# Editing a nanobody against an unannotated Glutamicibacter halophytocola protein

The binder covers a surface of helices and neighbouring loops, where hydrophobic side chains lie among charged ones. This surface belongs to an unannotated protein from Glutamicibacter halophytocola, and the sequence used may be a single domain of it. The binder is a 120-residue nanobody (VHH).

Target sequence: MVLGHAFDIPGITVDTHFGRLSRRFEWTKSMDPVKVELEVGELIPQKEWTNLSQRMIWHGRRICHSRKPACGACPLAKICPSVGIGEMDKERAKLLVKTDKDFR

Starting binder sequence: QVQLQESGGGLVQPGGSLRLSCAASGLFSFFSLMSWYRQAPGKERELVATTFIIPGGIQYADSVKGRFTISRDNAKNTVSLQMNSLKPEDTAVYYCNLEDFFGIGEEDYWGQGTQVTVSS

Co-folded model of the target and the binder:
Amino acid sequence: MVLGHAFDIPGITVDTHFGRLSRRFEWTKSMDPVKVELEVGELIPQKEWTNLSQRMIWHGRRICHSRKPACGACPLAKICPSVGIGEMDKERAKLLVKTDKDFR
Amino acid sequence: QVQLQESGGGLVQPGGSLRLSCAASGLFSFFSLMSWYRQAPGKERELVATTFIIPGGIQYADSVKGRFTISRDNAKNTVSLQMNSLKPEDTAVYYCNLEDFFGIGEEDYWGQGTQVTVSS
Repeated sequence: MVLGHAFDIPGITVDTHFGRLSRRFEWTKSMDPVKVELEVGELIPQKEWTNLSQRMIWHGRRICHSRKPACGACPLAKICPSVGIGEMDKERAKLLVKTDKDFR
Repeated sequence: QVQLQESGGGLVQPGGSLRLSCAASGLFSFFSLMSWYRQAPGKERELVATTFIIPGGIQYADSVKGRFTISRDNAKNTVSLQMNSLKPEDTAVYYCNLEDFFGIGEEDYWGQGTQVTVSS
């Protein structure tokens, strides 16, 4: 804790959600979390890495699911290179979106 | 909370140019999707251009391709729309829009709009 504070070195947290989304966004092709962190880190300014990790993980839990992502309810649908791999119908996609209640 | 302020609208002759600007205040939204929409009187609001920070993250409406260029300055939290070769059909109120990366498609932020009028 003390060393972490004194030497606050940012990194990209790559869990399964982050890895999946990074591949779906075509930021990387790698399945190796170490390579994913390196390759995505080359695209994104270091000051943004912590915020990126948090946003990607949460987006993957709520919307961009492993099975049948809710593409029709995704705010990135209009620019996502992988749009259409999941549910495109807006009403059905909304039913797939998970909320805070789904994780309690 | 994010607030958006558009500027740069005005009256211009056909064939002319304008540059719209949108400044975002609040938390830095590096990963937010930033877009320009427009709405002419009596018509539905339509997407004009959108941008994100990743490759392939720029999209234009067919009606403005080649004439409009969207750009984003993340250091200043601004997005701009360079509009060239303007036509009377481009007359509309232009709105800046920001969508949170974690939004569920139902929460976004809008500016008040800026009027663009193309008339001789």

All structures and effects on binding are computed rather than measured. Numbering is sequential along each chain and follows no antibody scheme. Each candidate is made from, and compared with, the best design so far, called the parent sequence. Edits are always in the binder, and target residues are identified as such.

## L33Y and E106Y

In the L33Y/E106Y candidate, predicted recognition of the target is poorer than in the parent sequence. L33 in CDR1 originally rests against target K78 and I79, while E106 in CDR3 has no consistent partner. The candidate cannot be placed reliably on the target, so its contacts are unknown. Tyrosine may be too bulky at position 33, but either edit could be responsible. Neither is kept.

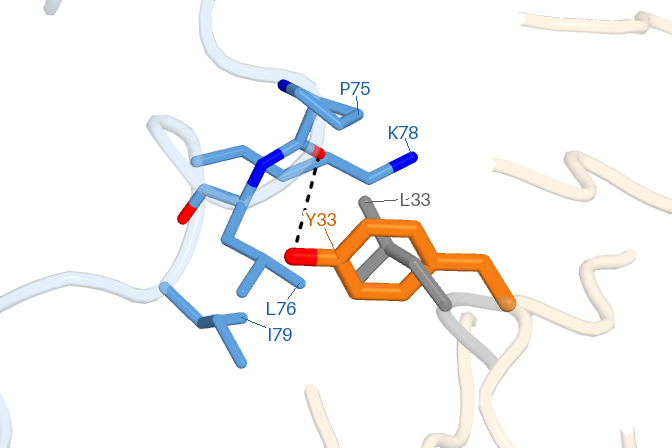
L33Y near target L76, K78 and I79, with the old side chain gray, the new one orange and target residues blue. In every panel, a dashed line is a polar contact in that particular model; the discussion ignores those that don't recur across predictions.

## G57N and F101S

Predicted binding improves after G57N and F101S. In CDR2, G57 only grazes target I79, whereas N57 lies against it and hydrogen-bonds to target W27 and the backbone of target F25. The small amide seems well suited to polar groups within an otherwise hydrophobic patch. In CDR3, S101 keeps only a trace of the contact F101 made with target L76. Binder I54 gains target L43 and I44, while binder F31 loses target I44 and E48. The new hydrogen bonds are a plausible, though not isolated, cause. Both edits enter the parent sequence.

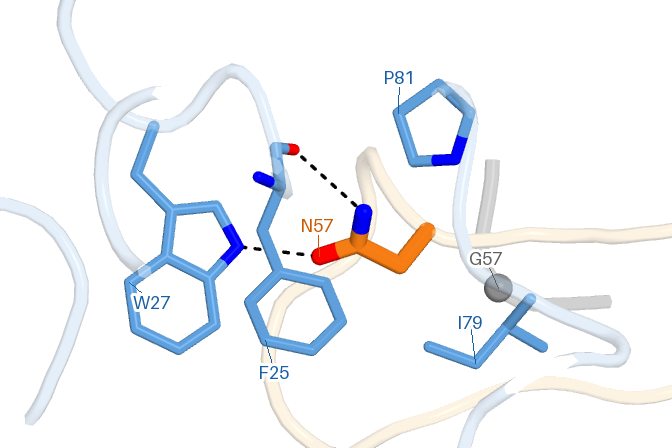
G57N beside target F25, W27 and I79.

## L33I and F102H

For binding to the target, L33I with F102H is predicted to be harmful. I33 retains the leucine's contacts with target L76, K78 and I79. In CDR3, F102 lies against target R55, H59 and L76, but H102 reaches only R55, to which it hydrogen-bonds. The binder also shifts on the target. The new bond may not repay the lost hydrophobic contact, and the parent sequence stands.

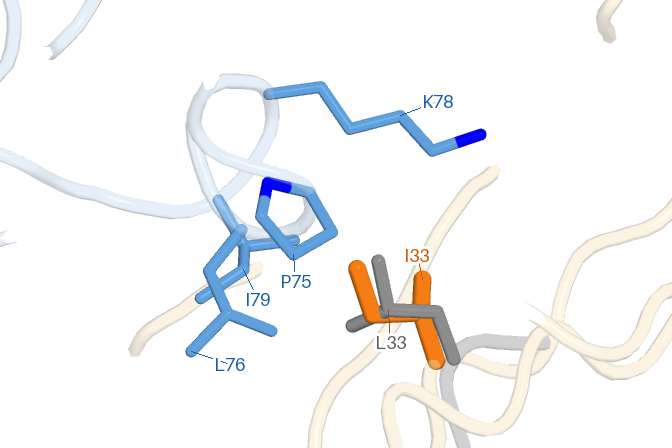
L33I near target L76, K78 and I79.

## N57S and D100S

The N57S/D100S candidate is expected to recognize the target less well than the parent sequence. S57 keeps the hydrogen bond to target W27 but loses target I79 and the bond to the target F25 backbone, presumably because serine is shorter. In CDR3, D100 is by now only marginally in contact with target R55, and S100 has no regular partner. Removing its charge may also contribute. Both edits are dropped.

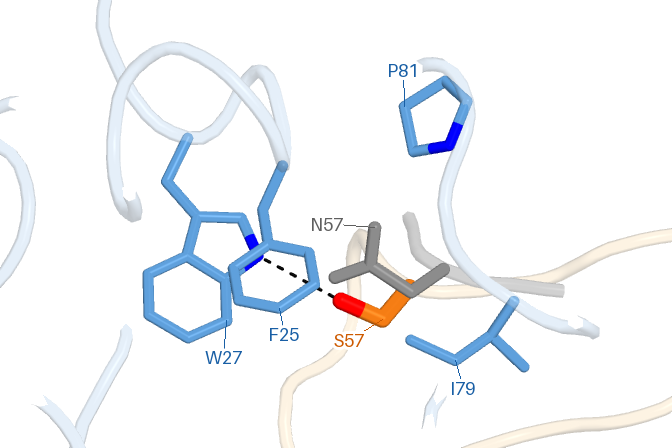
N57S beside target F25, W27 and I79.

## P55A and G56P

Computed binding improves after P55A and G56P, which move a proline one step along CDR2. Neither original residue holds a lasting contact. A55 now sits against target W27, and P56 brushes target L43. Binder I54 trades target W27 and L43 for target E48 and L52, and binder F31 gains target L76. Because proline restricts the backbone, its relocation may reshape the loop to fit better. Both edits are carried forward.

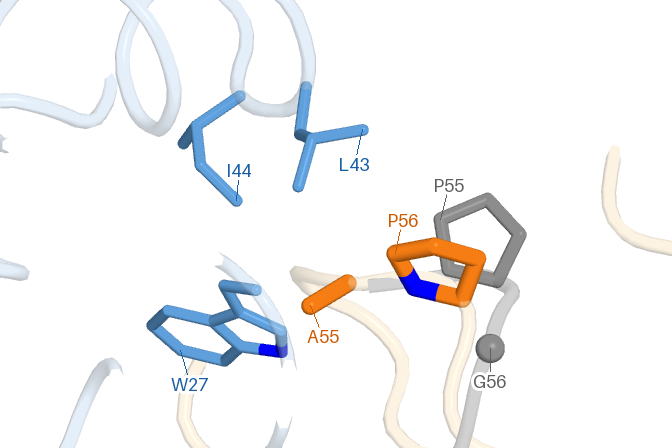
P55A and G56P near target W27, L43 and I44, with the old binder laid onto the new pose.

## S29T and S35L

For predicted binding, the CDR1 edits S29T and S35L are inconsequential. T29 gives up the serine's faint contacts with target N51 and R55, and L35, like S35, only skims target K78. Elsewhere, binder L33 and T50 lose target K78, while binder P56 and Q59 gain target W27 and I79, respectively. These changes may offset each other. The parent sequence is retained.

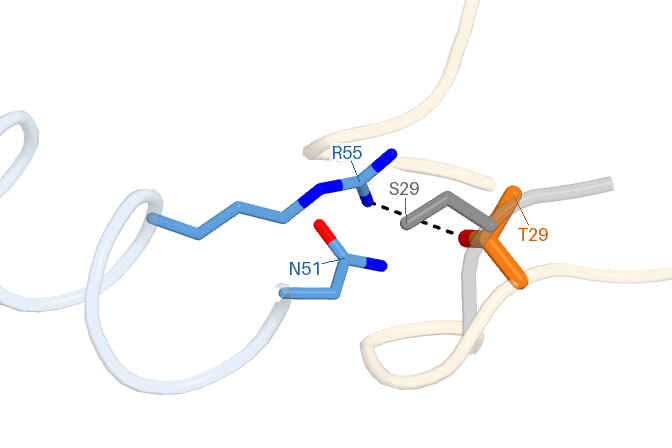
S29T near target N51 and R55.

## F30V and S101V

In the F30V/S101V candidate, modelled recognition of the target is improved over the parent sequence. V30 in CDR1 preserves the phenylalanine's contact with target E48, so a ring appears unnecessary there. S101 lies against target P75 alone, whereas V101 covers both P75 and L76. A compact hydrophobic side chain plausibly suits these nonpolar loop residues, although the contribution of each edit is unresolved. Both join the parent sequence.

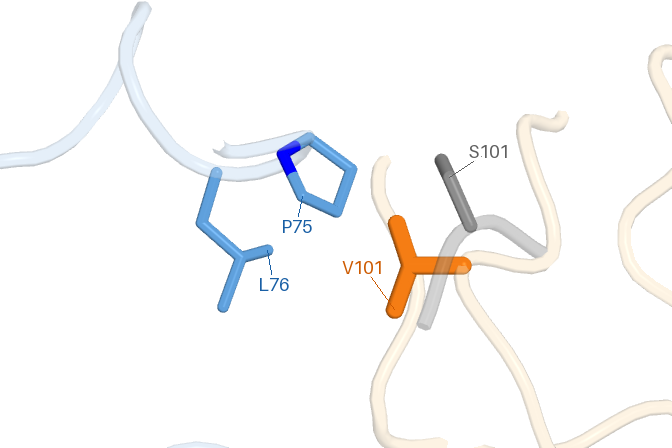
S101V beside target P75 and L76.

## I53V and I104L

Predicted binding remains comparable after I53V in CDR2 and I104L in CDR3. Neither position engages the target consistently, before or after. Conservative hydrophobic exchanges away from the contact surface would be expected to change little. The edits are not adopted.

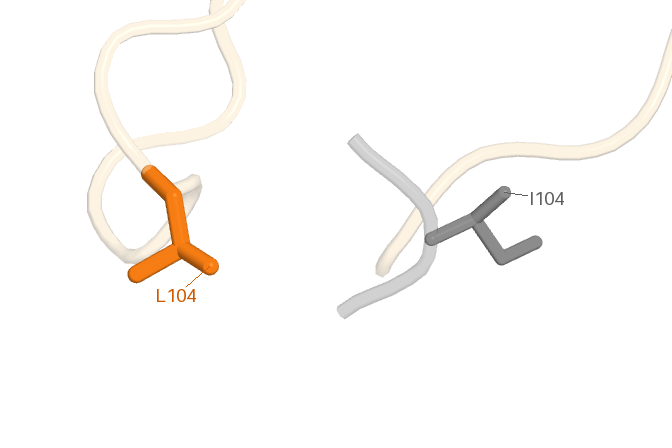
I104L, with the old binder laid onto the new pose and no target residue close enough to draw.

## F28I and I104L

F28I with I104L makes no appreciable difference to computed binding. Position 28 in CDR1, like position 104, lacks a stable target partner with either side chain. Binder Q59 loses its contact with target K78 at no evident cost, suggesting that this contact is secondary. The parent sequence is unchanged.

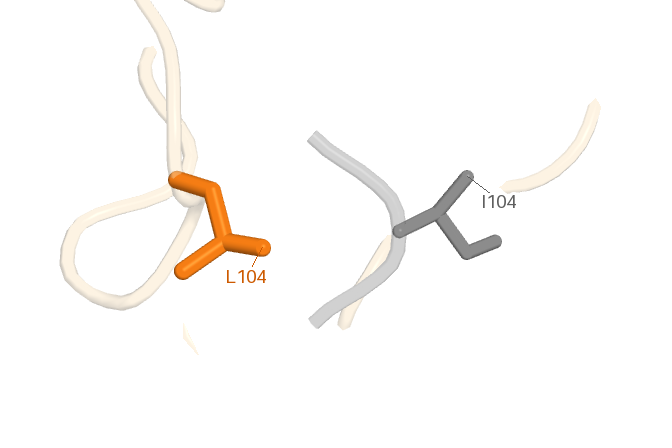
I104L, with the old binder laid onto the new pose and no target residue within drawing range.

## F52V and I54Y

In the F52V/I54Y candidate, predicted recognition is far poorer than in the parent sequence. Both edits lie in CDR2. F52 spans target L76 and I79, but the smaller V52 reaches only I79. I54 contacts target I44, E48 and L52, whereas Y54 lies against target P45 and E48 and hydrogen-bonds to target K47. Both positions thus give up hydrophobic partners, which probably outweighs the new bond and the contacts binder F31 gains with target F25 and W27. The pair is discarded.

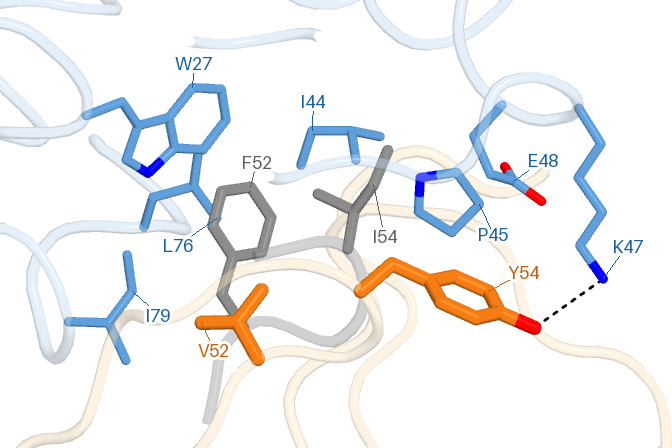
I54Y and F52V among target I44, P45, K47, E48, L76 and I79.

## T50G and Q59E

Modelled binding deteriorates sharply after T50G and Q59E in CDR2. T50 rests against target K78 and I79, while G50, lacking a side chain, keeps only a slight contact with I79. E59 retains the glutamine's contact with target K78 and adds I79, but forms no salt bridge with the lysine. A gap at position 50 or an unpaired charge at 59 could explain the result. Neither edit is kept.

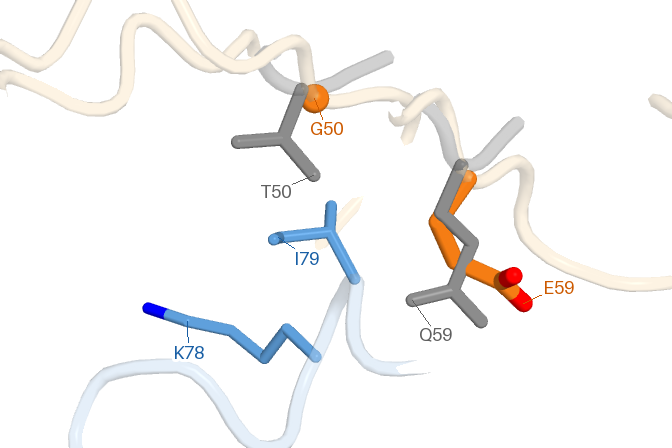
Q59E and T50G beside target K78 and I79.

## N57I and F102W

For binding to the target, N57I with F102W is predicted to be detrimental. I57 contacts target F25, W27 and I79, but its side chain cannot make the asparagine's hydrogen bonds. W102 extends the phenylalanine's reach from target R55 and H59 to F25, M56 and L76, and hydrogen-bonds to H59 and, through backbone, to R55. Broader contact is therefore not sufficient. The lost bonds at position 57 may dominate, or tryptophan may fit less well than it appears. The parent sequence stands.

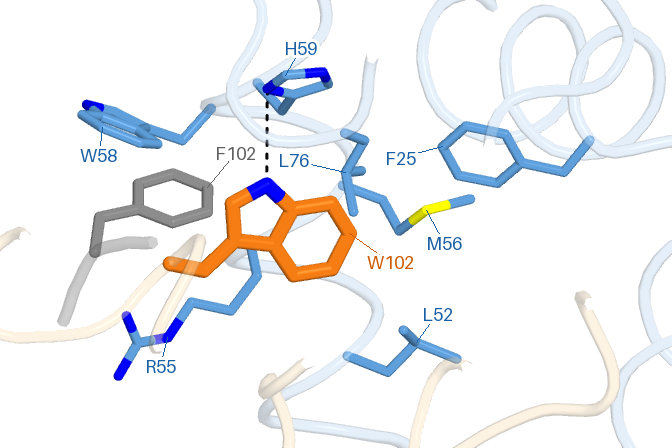
F102W among target F25, R55, M56, H59 and L76.

## L33I and V101I

With L33I and V101I, expected recognition of the target is poorer than in the parent sequence. L33 contacts target K78 and I79, and I33 here keeps only K78. I101 meets the same target residues as valine, P75 and L76. L33I has now appeared in two weaker candidates, hinting that branching close to the backbone fits poorly there, although it is never tested alone. Both edits are set aside.

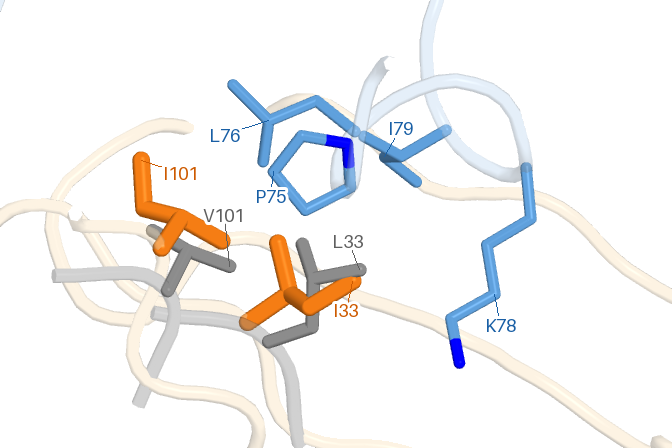
L33I and V101I near target P75, L76, K78 and I79.

## S35Y and G103Y

Predicted binding weakens after S35Y and G103Y. Y35 has only the marginal contact with target K78 that serine had, and Y103 in CDR3 just reaches target R55, where glycine had no regular partner. Target K78 loses both its contact with binder L33 and its hydrogen bond to binder framework residue Y37. The added bulk may disturb the arrangement around this lysine. The edits are not carried forward.

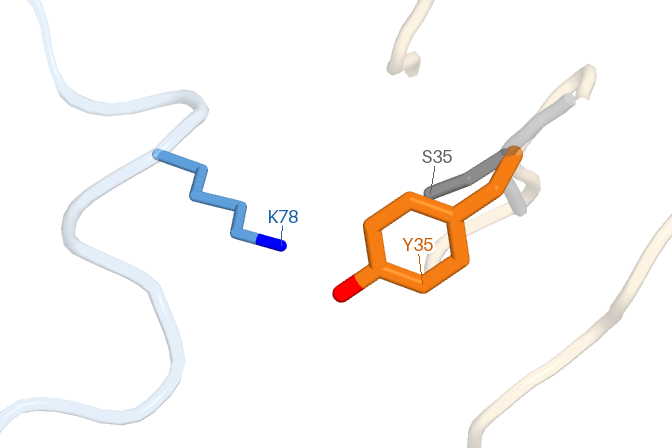
S35Y beside target K78.

## F31Y and N57H

F31Y with N57H is computed to be very harmful to binding. In CDR1, Y31 keeps the phenylalanine's contacts with target L52 and R55, adds target N51, and hydrogen-bonds to target E48 and the L52 backbone. H57 preserves the asparagine's hydrogen bonds and lies against target F25, W27, I79 and P81. These richer contacts do not explain the decline, though burying larger polar groups may carry a cost. The parent sequence is retained.

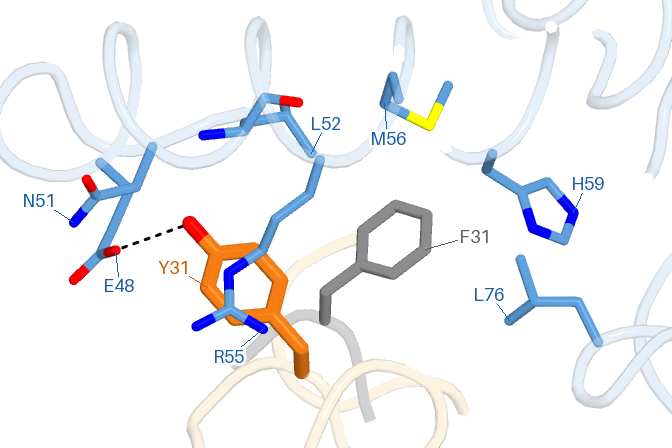
F31Y among target E48, N51, L52 and R55.

## S29A and L33V

In the S29A/L33V candidate, predicted recognition falls far below that of the parent sequence. Position 29 has no persistent partner either way. The shorter V33 keeps target I79 but loses target K78, and the binder shifts. Target K78 also loses binder T50 and the hydrogen bond from binder Y37, while binder A55 leaves target W27. Leucine may help to seat the lysine, although an effect of S29A on the loop cannot be excluded. Both edits are dropped.

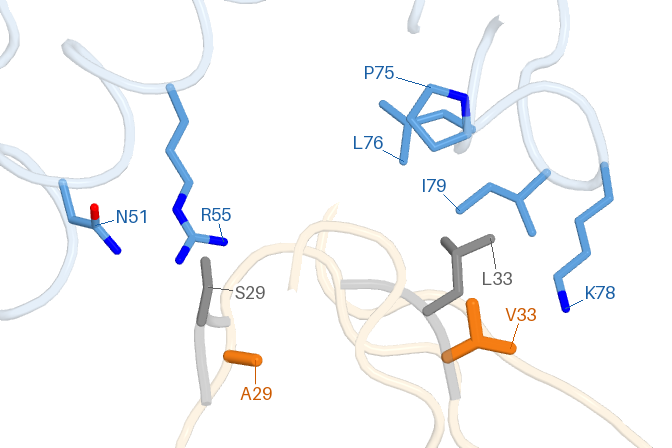
L33V and S29A near target N51, R55, K78 and I79.

## S29W and I104D

Modelled binding deteriorates greatly after S29W and I104D. W29 only grazes target E48, where serine had no regular contact, and position 104 stays without a partner. Binder Q59 loses target K78, a loss tolerated earlier, so the contacts do not account for the result. A bulky ring in CDR1 or a new charge in CDR3 might alter loop conformation. Neither edit is adopted.

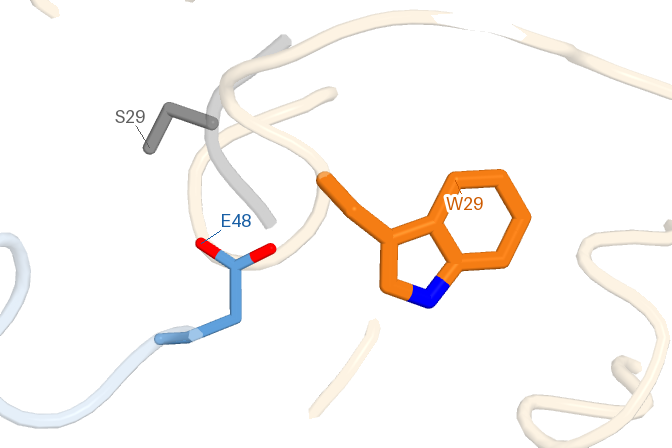
S29W near target E48, with the old binder laid onto the new pose.

## The resulting design and the target's preferences

The best design overall is the F30V/S101V candidate, which differs from the start by F30V, P55A, G56P, G57N and F101V. It is predicted to bind far better than the starting design, with moderate confidence in the modelled interface.

Final binder sequence: QVQLQESGGGLVQPGGSLRLSCAASGLFSVFSLMSWYRQAPGKERELVATTFIIAPNIQYADSVKGRFTISRDNAKNTVSLQMNSLKPEDTAVYYCNLEDVFGIGEEDYWGQGTQVTVSS

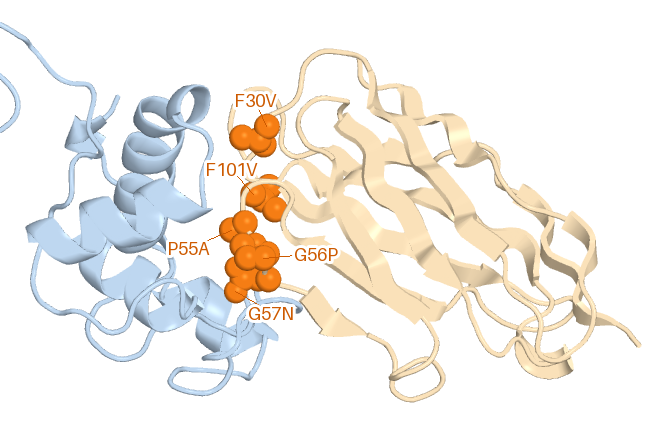
The final complex, with the target pale blue, the binder pale orange and side chains that differ from the start as orange spheres.

Because edits come in pairs, preferences at single positions are inferences. The predictions favor enclosing target K78 with a salt bridge from binder E99, a hydrogen bond from binder Y37, and contacts from binder L33, L47 and T50. The neighbouring target residues P75, L76 and I79 suit hydrophobic partners of the right size: leucine at binder position 33, phenylalanine at 52 and valine at 101.

At target F25 and W27, the predictions favor a small hydrogen-bonding amide, binder N57, preceded by A55 and P56. Along target I44, E48, L52, R55 and H59, they favor nonpolar side chains: binder V30, F31, I54 and F102.

They argue against shrinking binder residues 33, 50 or 52, replacing N57, adding hydroxyl-bearing rings at 31, 35 or 54, or exchanging F102 for histidine or tryptophan. Conservative edits outside the interface are predicted to bring little, and drastic ones may be costly. Extra contacts or hydrogen bonds alone are no reliable sign of stronger predicted binding to this target.